The binder covered a patch on a STAS-like domain-containing protein from Rhodanobacteraceae, where a glycine-proline-phenylalanine loop lay among helical residues, some hydrophobic and some charged.

Target sequence: MTSNFTINIAQDFSDVPSGRFPEDGPFNGQLFRERFLVPVLKRSEVVDVVLDNAEGYGSSFLEEAFAGLVRVNHFKKDFLKKHLHLMAKTVVARHYKSVIEGLIEKAKPDSSVTSQSRSE

Starting minibinder, 66 residues: DDVDVSGWTLKEVAELVWRMARAGRNLPQARRLVAELRRRDRSVGMRIILDGLLEMIERAERRNAQ

Co-folded model of the target and the binder:
Amino acid sequence: MTSNFTINIAQDFSDVPSGRFPEDGPFNGQLFRERFLVPVLKRSEVVDVVLDNAEGYGSSFLEEAFAGLVRVNHFKKDFLKKHLHLMAKTVVARHYKSVIEGLIEKAKPDSSVTSQSRSE
Amino acid sequence: DDVDVSGWTLKEVAELVWRMARAGRNLPQARRLVAELRRRDRSVGMRIILDGLLEMIERAERRNAQ
């Protein structure tokens, strides 16, 4: 009941998402992250994100929307593996899924948390 | 003067509203377009996009009033 909320980016947001911030365009990564993804993830629910049928995704959009979950919102990578499901059937969508997974894997929390809590 | 949006998709109209708000121009029409989009597409996703655009419009109106 409270799991598997589905977001189809091409249908529900934009078939050409681009840019990071509202100043870059109406279908930007900050808006998608903060208003489509974060509310579901903060409830510890699963979100299914369908990547198929977009004409393309801007690289800044992908980094802000998905790597930003780690960098800005400080979600743990293991939590995201469990709750953020990237759905991709076409070859192109599977490519973008791989790109997004890499962005999340490389992402680090912004300095306000990492610099205080590292134990090394 | 109003921009003719006959035949435009809802997403194209939303992008036009963004351009109007960014430029600080056609703001009365931008508001009417937001209201029209709310009526035509009741989805949560569209509502979120339109709320952001309305905030941009309001900021542009304040800048123009200064």

Nothing here was made or assayed; all structures and effects on binding were computed.

On the binder's helix 1, Lys11 hydrogen-bonded to the backbone of target Gln11 and touched Phe27, while Glu15 rested on Pro26. Binder Trp18 lay along target Asp24, Gly25 and Pro26 and hydrogen-bonded to the Pro22 backbone, and binder Arg22 bonded to the Glu23 backbone. From helix 3, Ile48 met target Arg35 and Phe36, and Ile49 met Phe13 and Phe27. Each mutant was built on, and compared with, the baseline, the best design up to that point.

Following I49V, predicted binding was reduced. Valine still touched target Phe13 and Phe27, and binder Lys11 picked up target Ser14. With one carbon fewer, valine probably filled the space against the rings less well.

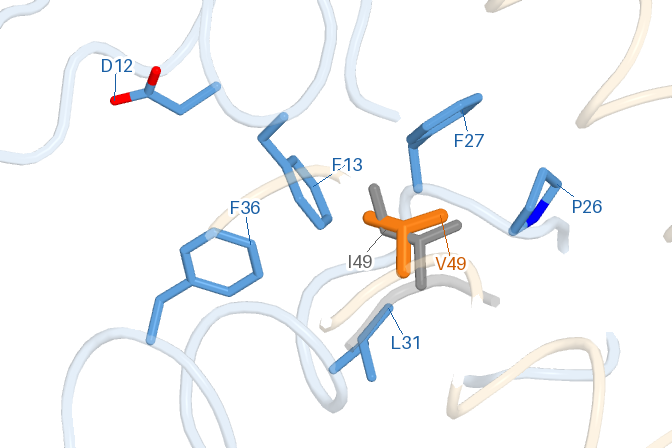
I49V near target Phe13 and Phe27, with the old side chain gray, the new one orange and target residues blue. Dashes in these pictures mark polar contacts in a single prediction; the text follows the consensus of the predictions, so the two can differ.

As for K11D with A14V, this mutant was predicted to bind more tightly. Asp11 kept the contact with target Phe27 but gave up the hydrogen bond to Gln11. Where Ala14 had only grazed Phe27, Val14 sat against both Pro26 and Phe27. The added hydrophobic contact may have helped, though the two effects could not be separated. Both substitutions entered the baseline.

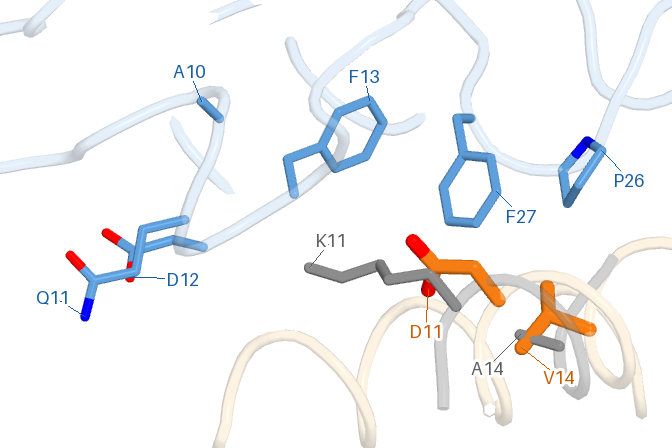
K11D and A14V beside target Gln11, Pro26 and Phe27.

The computed affinity of the V14A, E15V mutant came out far behind the baseline. Binder Val14 and Glu15 had both leaned on target Pro26 and Phe27, and with shorter side chains at both positions no reliable complex emerged. Either change could have been responsible.

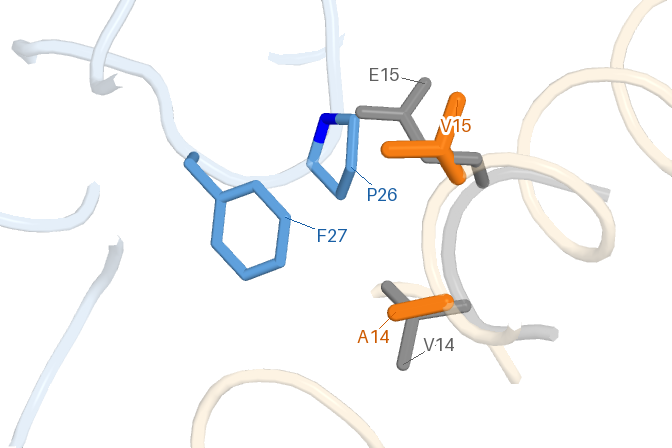
V14A and E15V beside target Pro26 and Phe27.

After I49A, modelled binding fell sharply, and the binder could not be placed with confidence. Alanine presumably left a gap where isoleucine had met target Phe13 and Phe27.

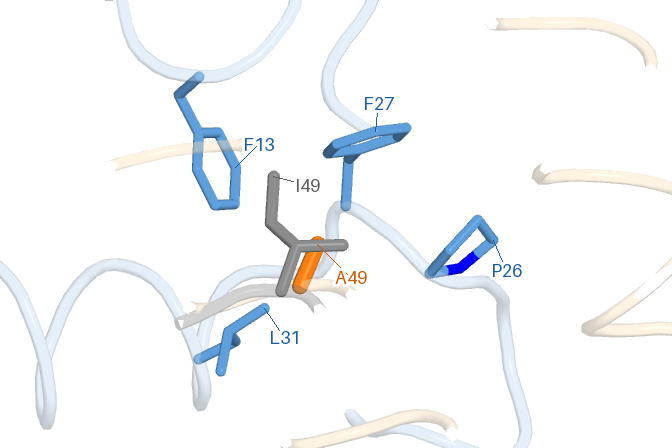
I49A near target Phe13, Phe27 and Leu31.

With W18L, the binder was expected to hold the target far more loosely. Leucine had neither the ring NH to bond with the backbone of target Pro22 nor the broad face to cover Asp24 through Pro26, which may explain why no dependable arrangement was found.

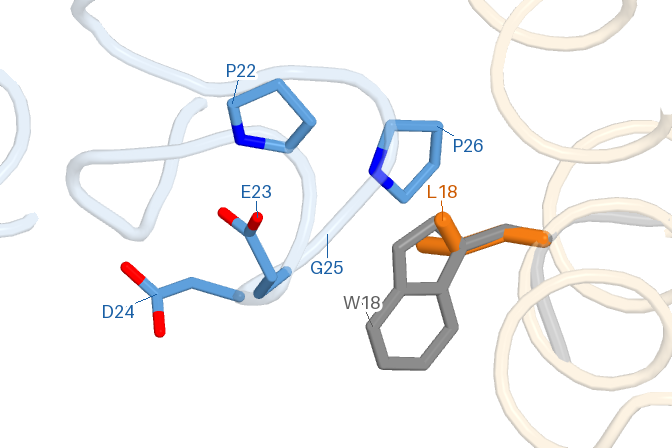
W18L, laid onto the baseline's pose, along target Pro22 through Pro26.

The R47F, L53F mutant trailed the baseline widely in predicted affinity. Binder Arg47 had sat near the like-charged target Arg35, and Leu53 had just brushed Pro26. Removing the charge might have seemed useful, yet the pair left the binding mode uncertain, and these sparse contacts did not explain why.

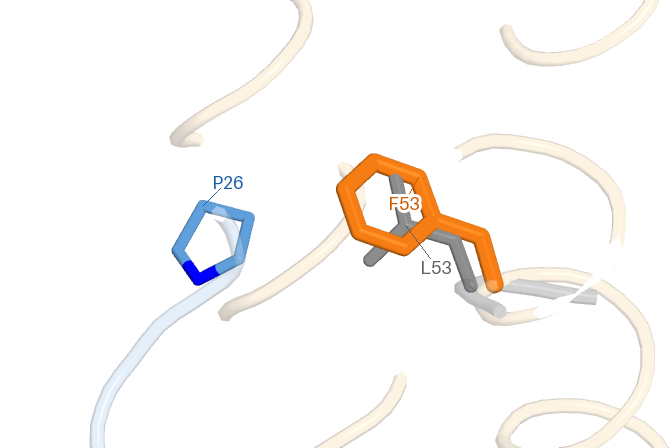
L53F, laid onto the baseline's pose, near target Pro26.

Following I49V, now alongside Asp11 and Val14, computed binding was greatly reduced. This time the fit against target Phe13 and Phe27 gave way to an unresolved placement. The same small trim had been unfavorable in both backgrounds.

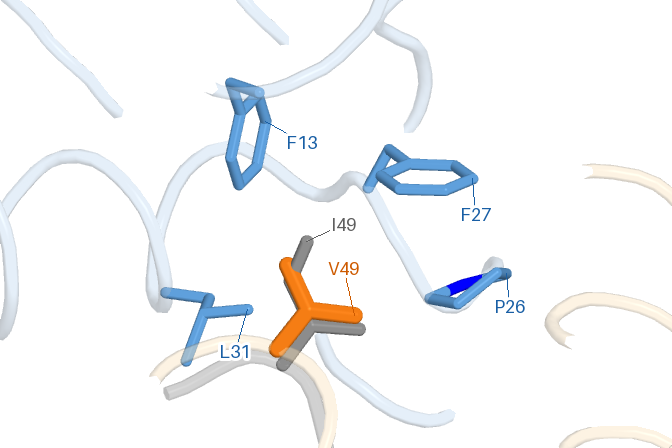
I49V near target Phe13, Pro26 and Phe27.

Carrying V14A and N26S, the binder was predicted to bind much more weakly, and no convincing complex formed. Binder Asn26 lay in a loop with no stable target contact, so losing valine's grip on target Pro26 and Phe27 was the likelier cause, although the loop change could have contributed.

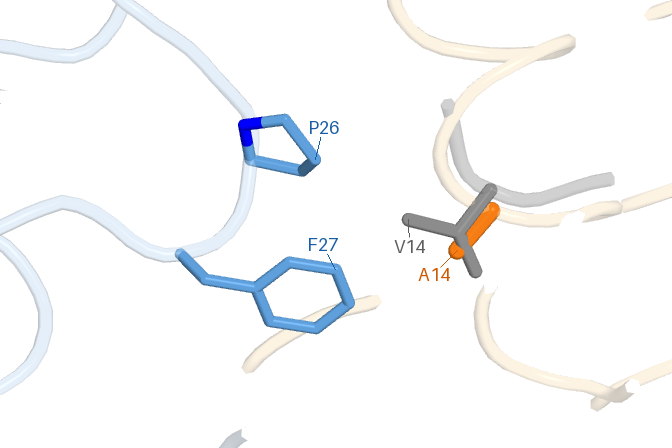
V14A beside target Pro26 and Phe27.

The modelled affinity of V14F fell far short of the baseline, with no trustworthy docking. Phenylalanine was probably too large for the spot by target Pro26 and Phe27. Taken with the alanine mutants, this suggested that position 14 suited a modest hydrophobic side chain.

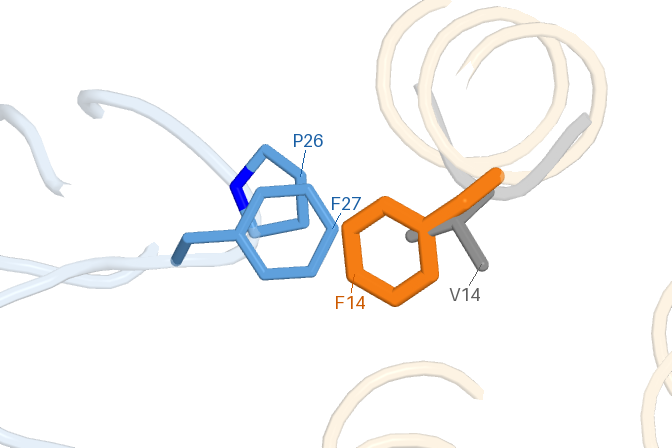
V14F, laid onto the baseline's pose, beside target Pro26 and Phe27.

After E15V with W18H, predicted binding dropped steeply and the binder's position became uncertain. Histidine kept a ring NH but offered less surface to target Asp24 through Pro26, while valine had less reach than glutamate toward Pro26 and Phe27. Either or both may have weakened the hold.

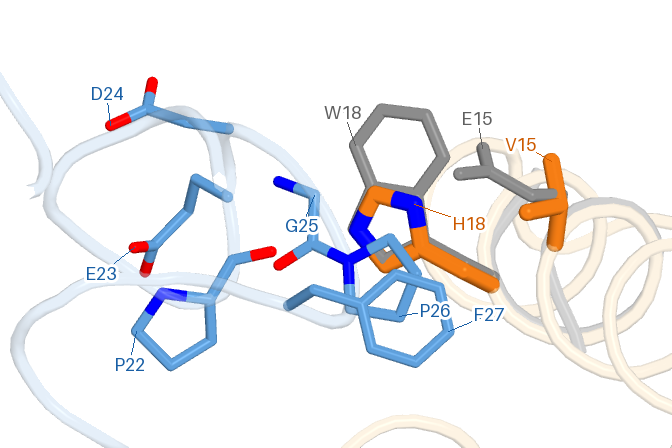
E15V and W18H, laid onto the baseline's pose, along target Pro22 through Phe27.

As for E15W, the mutant was computed to bind far more tightly. Glutamate had touched target Pro26 and Phe27; tryptophan kept both and extended to Gly25. Glycine leaves the backbone exposed and proline stacks well on aromatic rings, so a flat indole plausibly suited this loop. Trp15 joined the baseline.

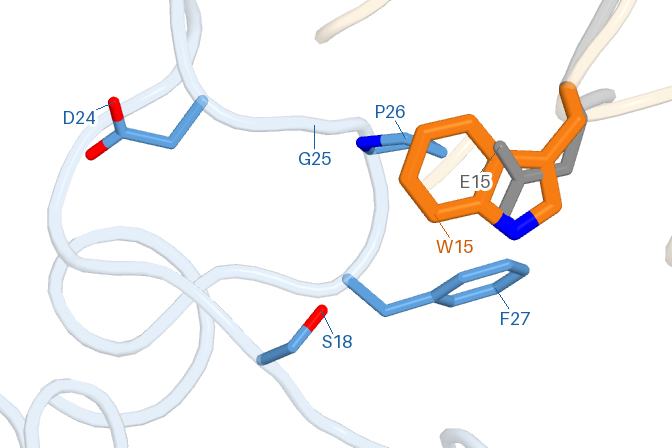
E15W beside target Gly25, Pro26 and Phe27.

The predicted affinity of R22M came out ahead of the baseline. Methionine lost arginine's hydrogen bond to the backbone of target Glu23 but still lay against that residue, and binder Met56 gained contact with target Pro22. The added packing may have outweighed the lost bond. Met22 was carried forward.

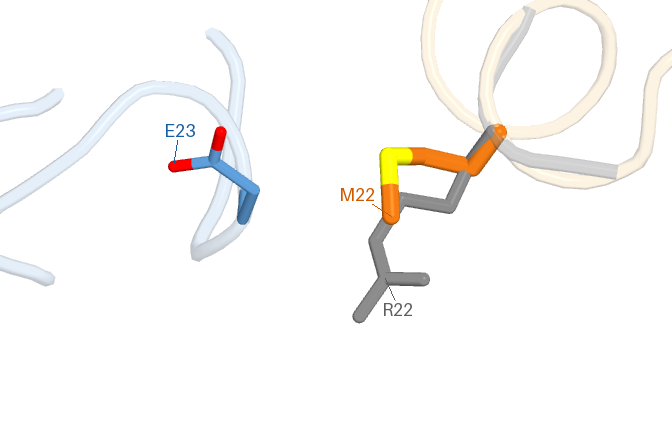
R22M beside target Glu23.

Following W15N, modelled binding was strongly reduced. Asparagine lost target Gly25 and only skimmed Pro26 and Phe27, apparently too short and polar to cover the loop.

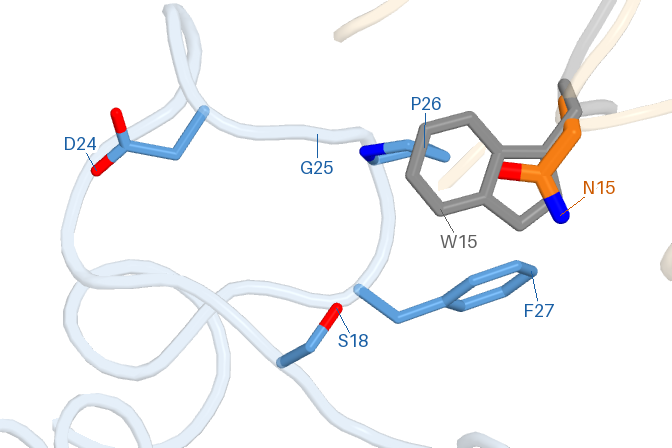
W15N near target Gly25, Pro26 and Phe27.

With W15R, the binder was expected to bind more loosely. Arginine retained target Phe27 but not Gly25 or Pro26, and binder Asp11 lost its own contact with Phe27. A long side chain seemed to replace only part of what the indole supplied.

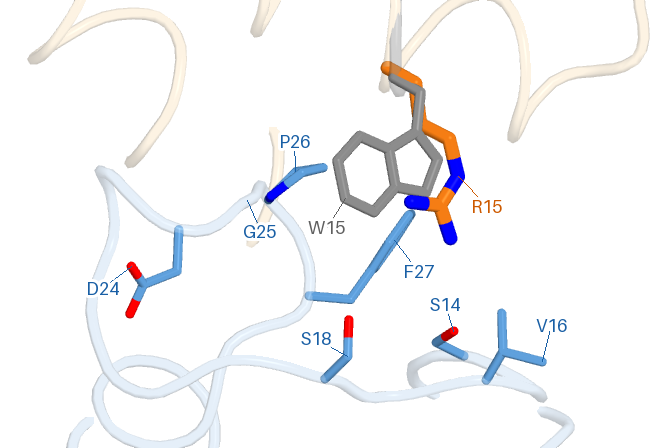
W15R near target Gly25, Pro26 and Phe27.

In computed affinity, the D11P, I49K mutant finished far behind, without a well-defined complex. Proline removed an aspartate that touched target Phe27 and lay near the like-charged Asp15, but it could have strained helix 1. Lysine brought a charge to the site against Phe13 and Phe27. Their shares of the loss were unknown.

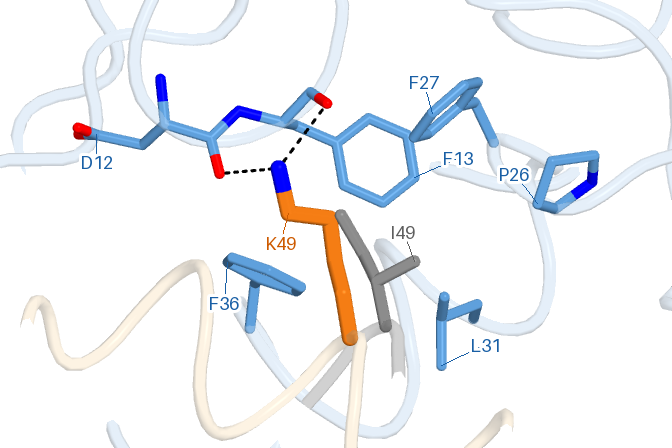
I49K near target Phe13, Phe27 and Phe36.

After I49K with M56K, predicted binding was again much reduced, and the binder found no settled placement. Charged side chains replaced hydrophobic ones facing target Phe13 and Phe27, and Pro22, respectively. Lysine at 49 was common to this mutant and the previous one, making it a suspect, but it was never tried alone.

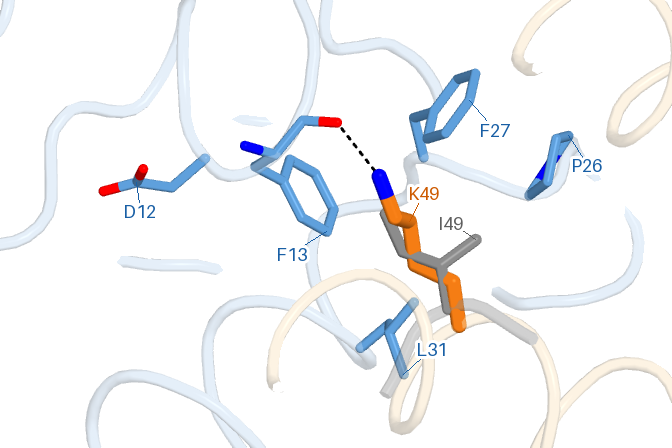
I49K near target Phe13, Phe27 and Leu31.

As for D51E, the mutant was predicted to bind about as well as the baseline, which was kept. Aspartate had made only glancing contact with target Arg35, and glutamate made no lasting contact, consistent with a peripheral position.

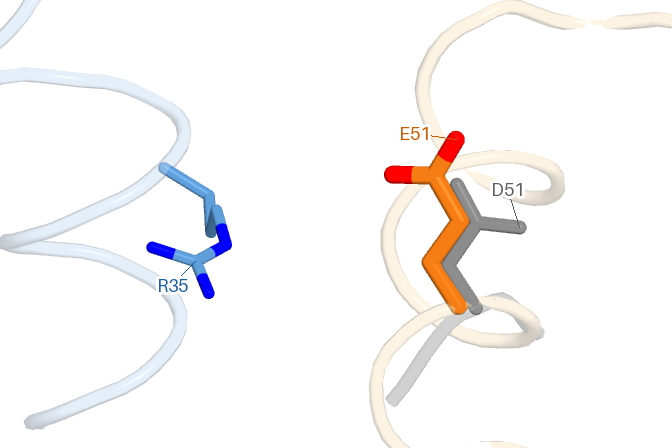
D51E near target Arg35.

The modelled affinity of the W18Y, L53W mutant came out far behind, and its placement was unreliable. Tyrosine may not have reproduced tryptophan's bond to target Pro22 or its cover of Glu23 through Pro26, while a bulky residue at 53 may have crowded the approach to Pro26. Neither effect was isolated.

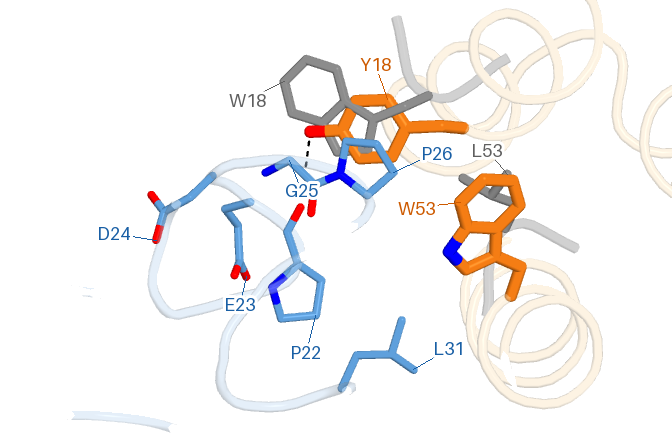
W18Y and L53W, laid onto the baseline's pose, near target Pro22 through Pro26 and Leu31.

The best design overall carried K11D, A14V, E15W and R22M. It was predicted to bind far better than the starting design, through a confidently modelled interface.

Final sequence: DDVDVSGWTLDEVVWLVWRMAMAGRNLPQARRLVAELRRRDRSVGMRIILDGLLEMIERAERRNAQ

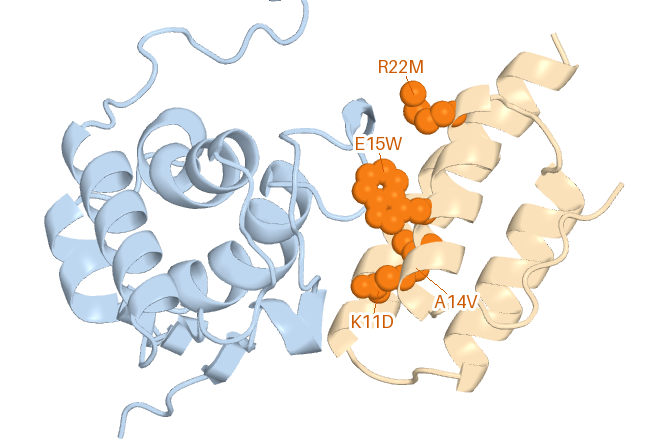
The whole final complex, with the target pale blue, the binder pale orange and side chains that differ from the start as orange spheres.

For this target, the predictions favored close, largely hydrophobic cover of the stretch from Pro22 to Phe27. On binder helix 1, that meant a compact valine at 14 against Pro26 and Phe27, tryptophan at 15 across Gly25 to Phe27, and tryptophan at 18, which combined a broad face with a hydrogen bond to the Pro22 backbone. Methionine was preferred to arginine at 22, while the value of Asp11 by itself remained unknown. On helix 3, isoleucine at 49 was favored against target Phe13 and Phe27. Binder Ile48 also lay against target Leu31, Arg35 and Phe36, but was never varied.

The predictions argued against shrinking position 49, placing a large ring at 14, putting asparagine or arginine at 15, or giving up Trp18. Alanine at 14, lysine at 49 or 56 and aromatics at 53 also accompanied large predicted losses, though only in combination with other substitutions.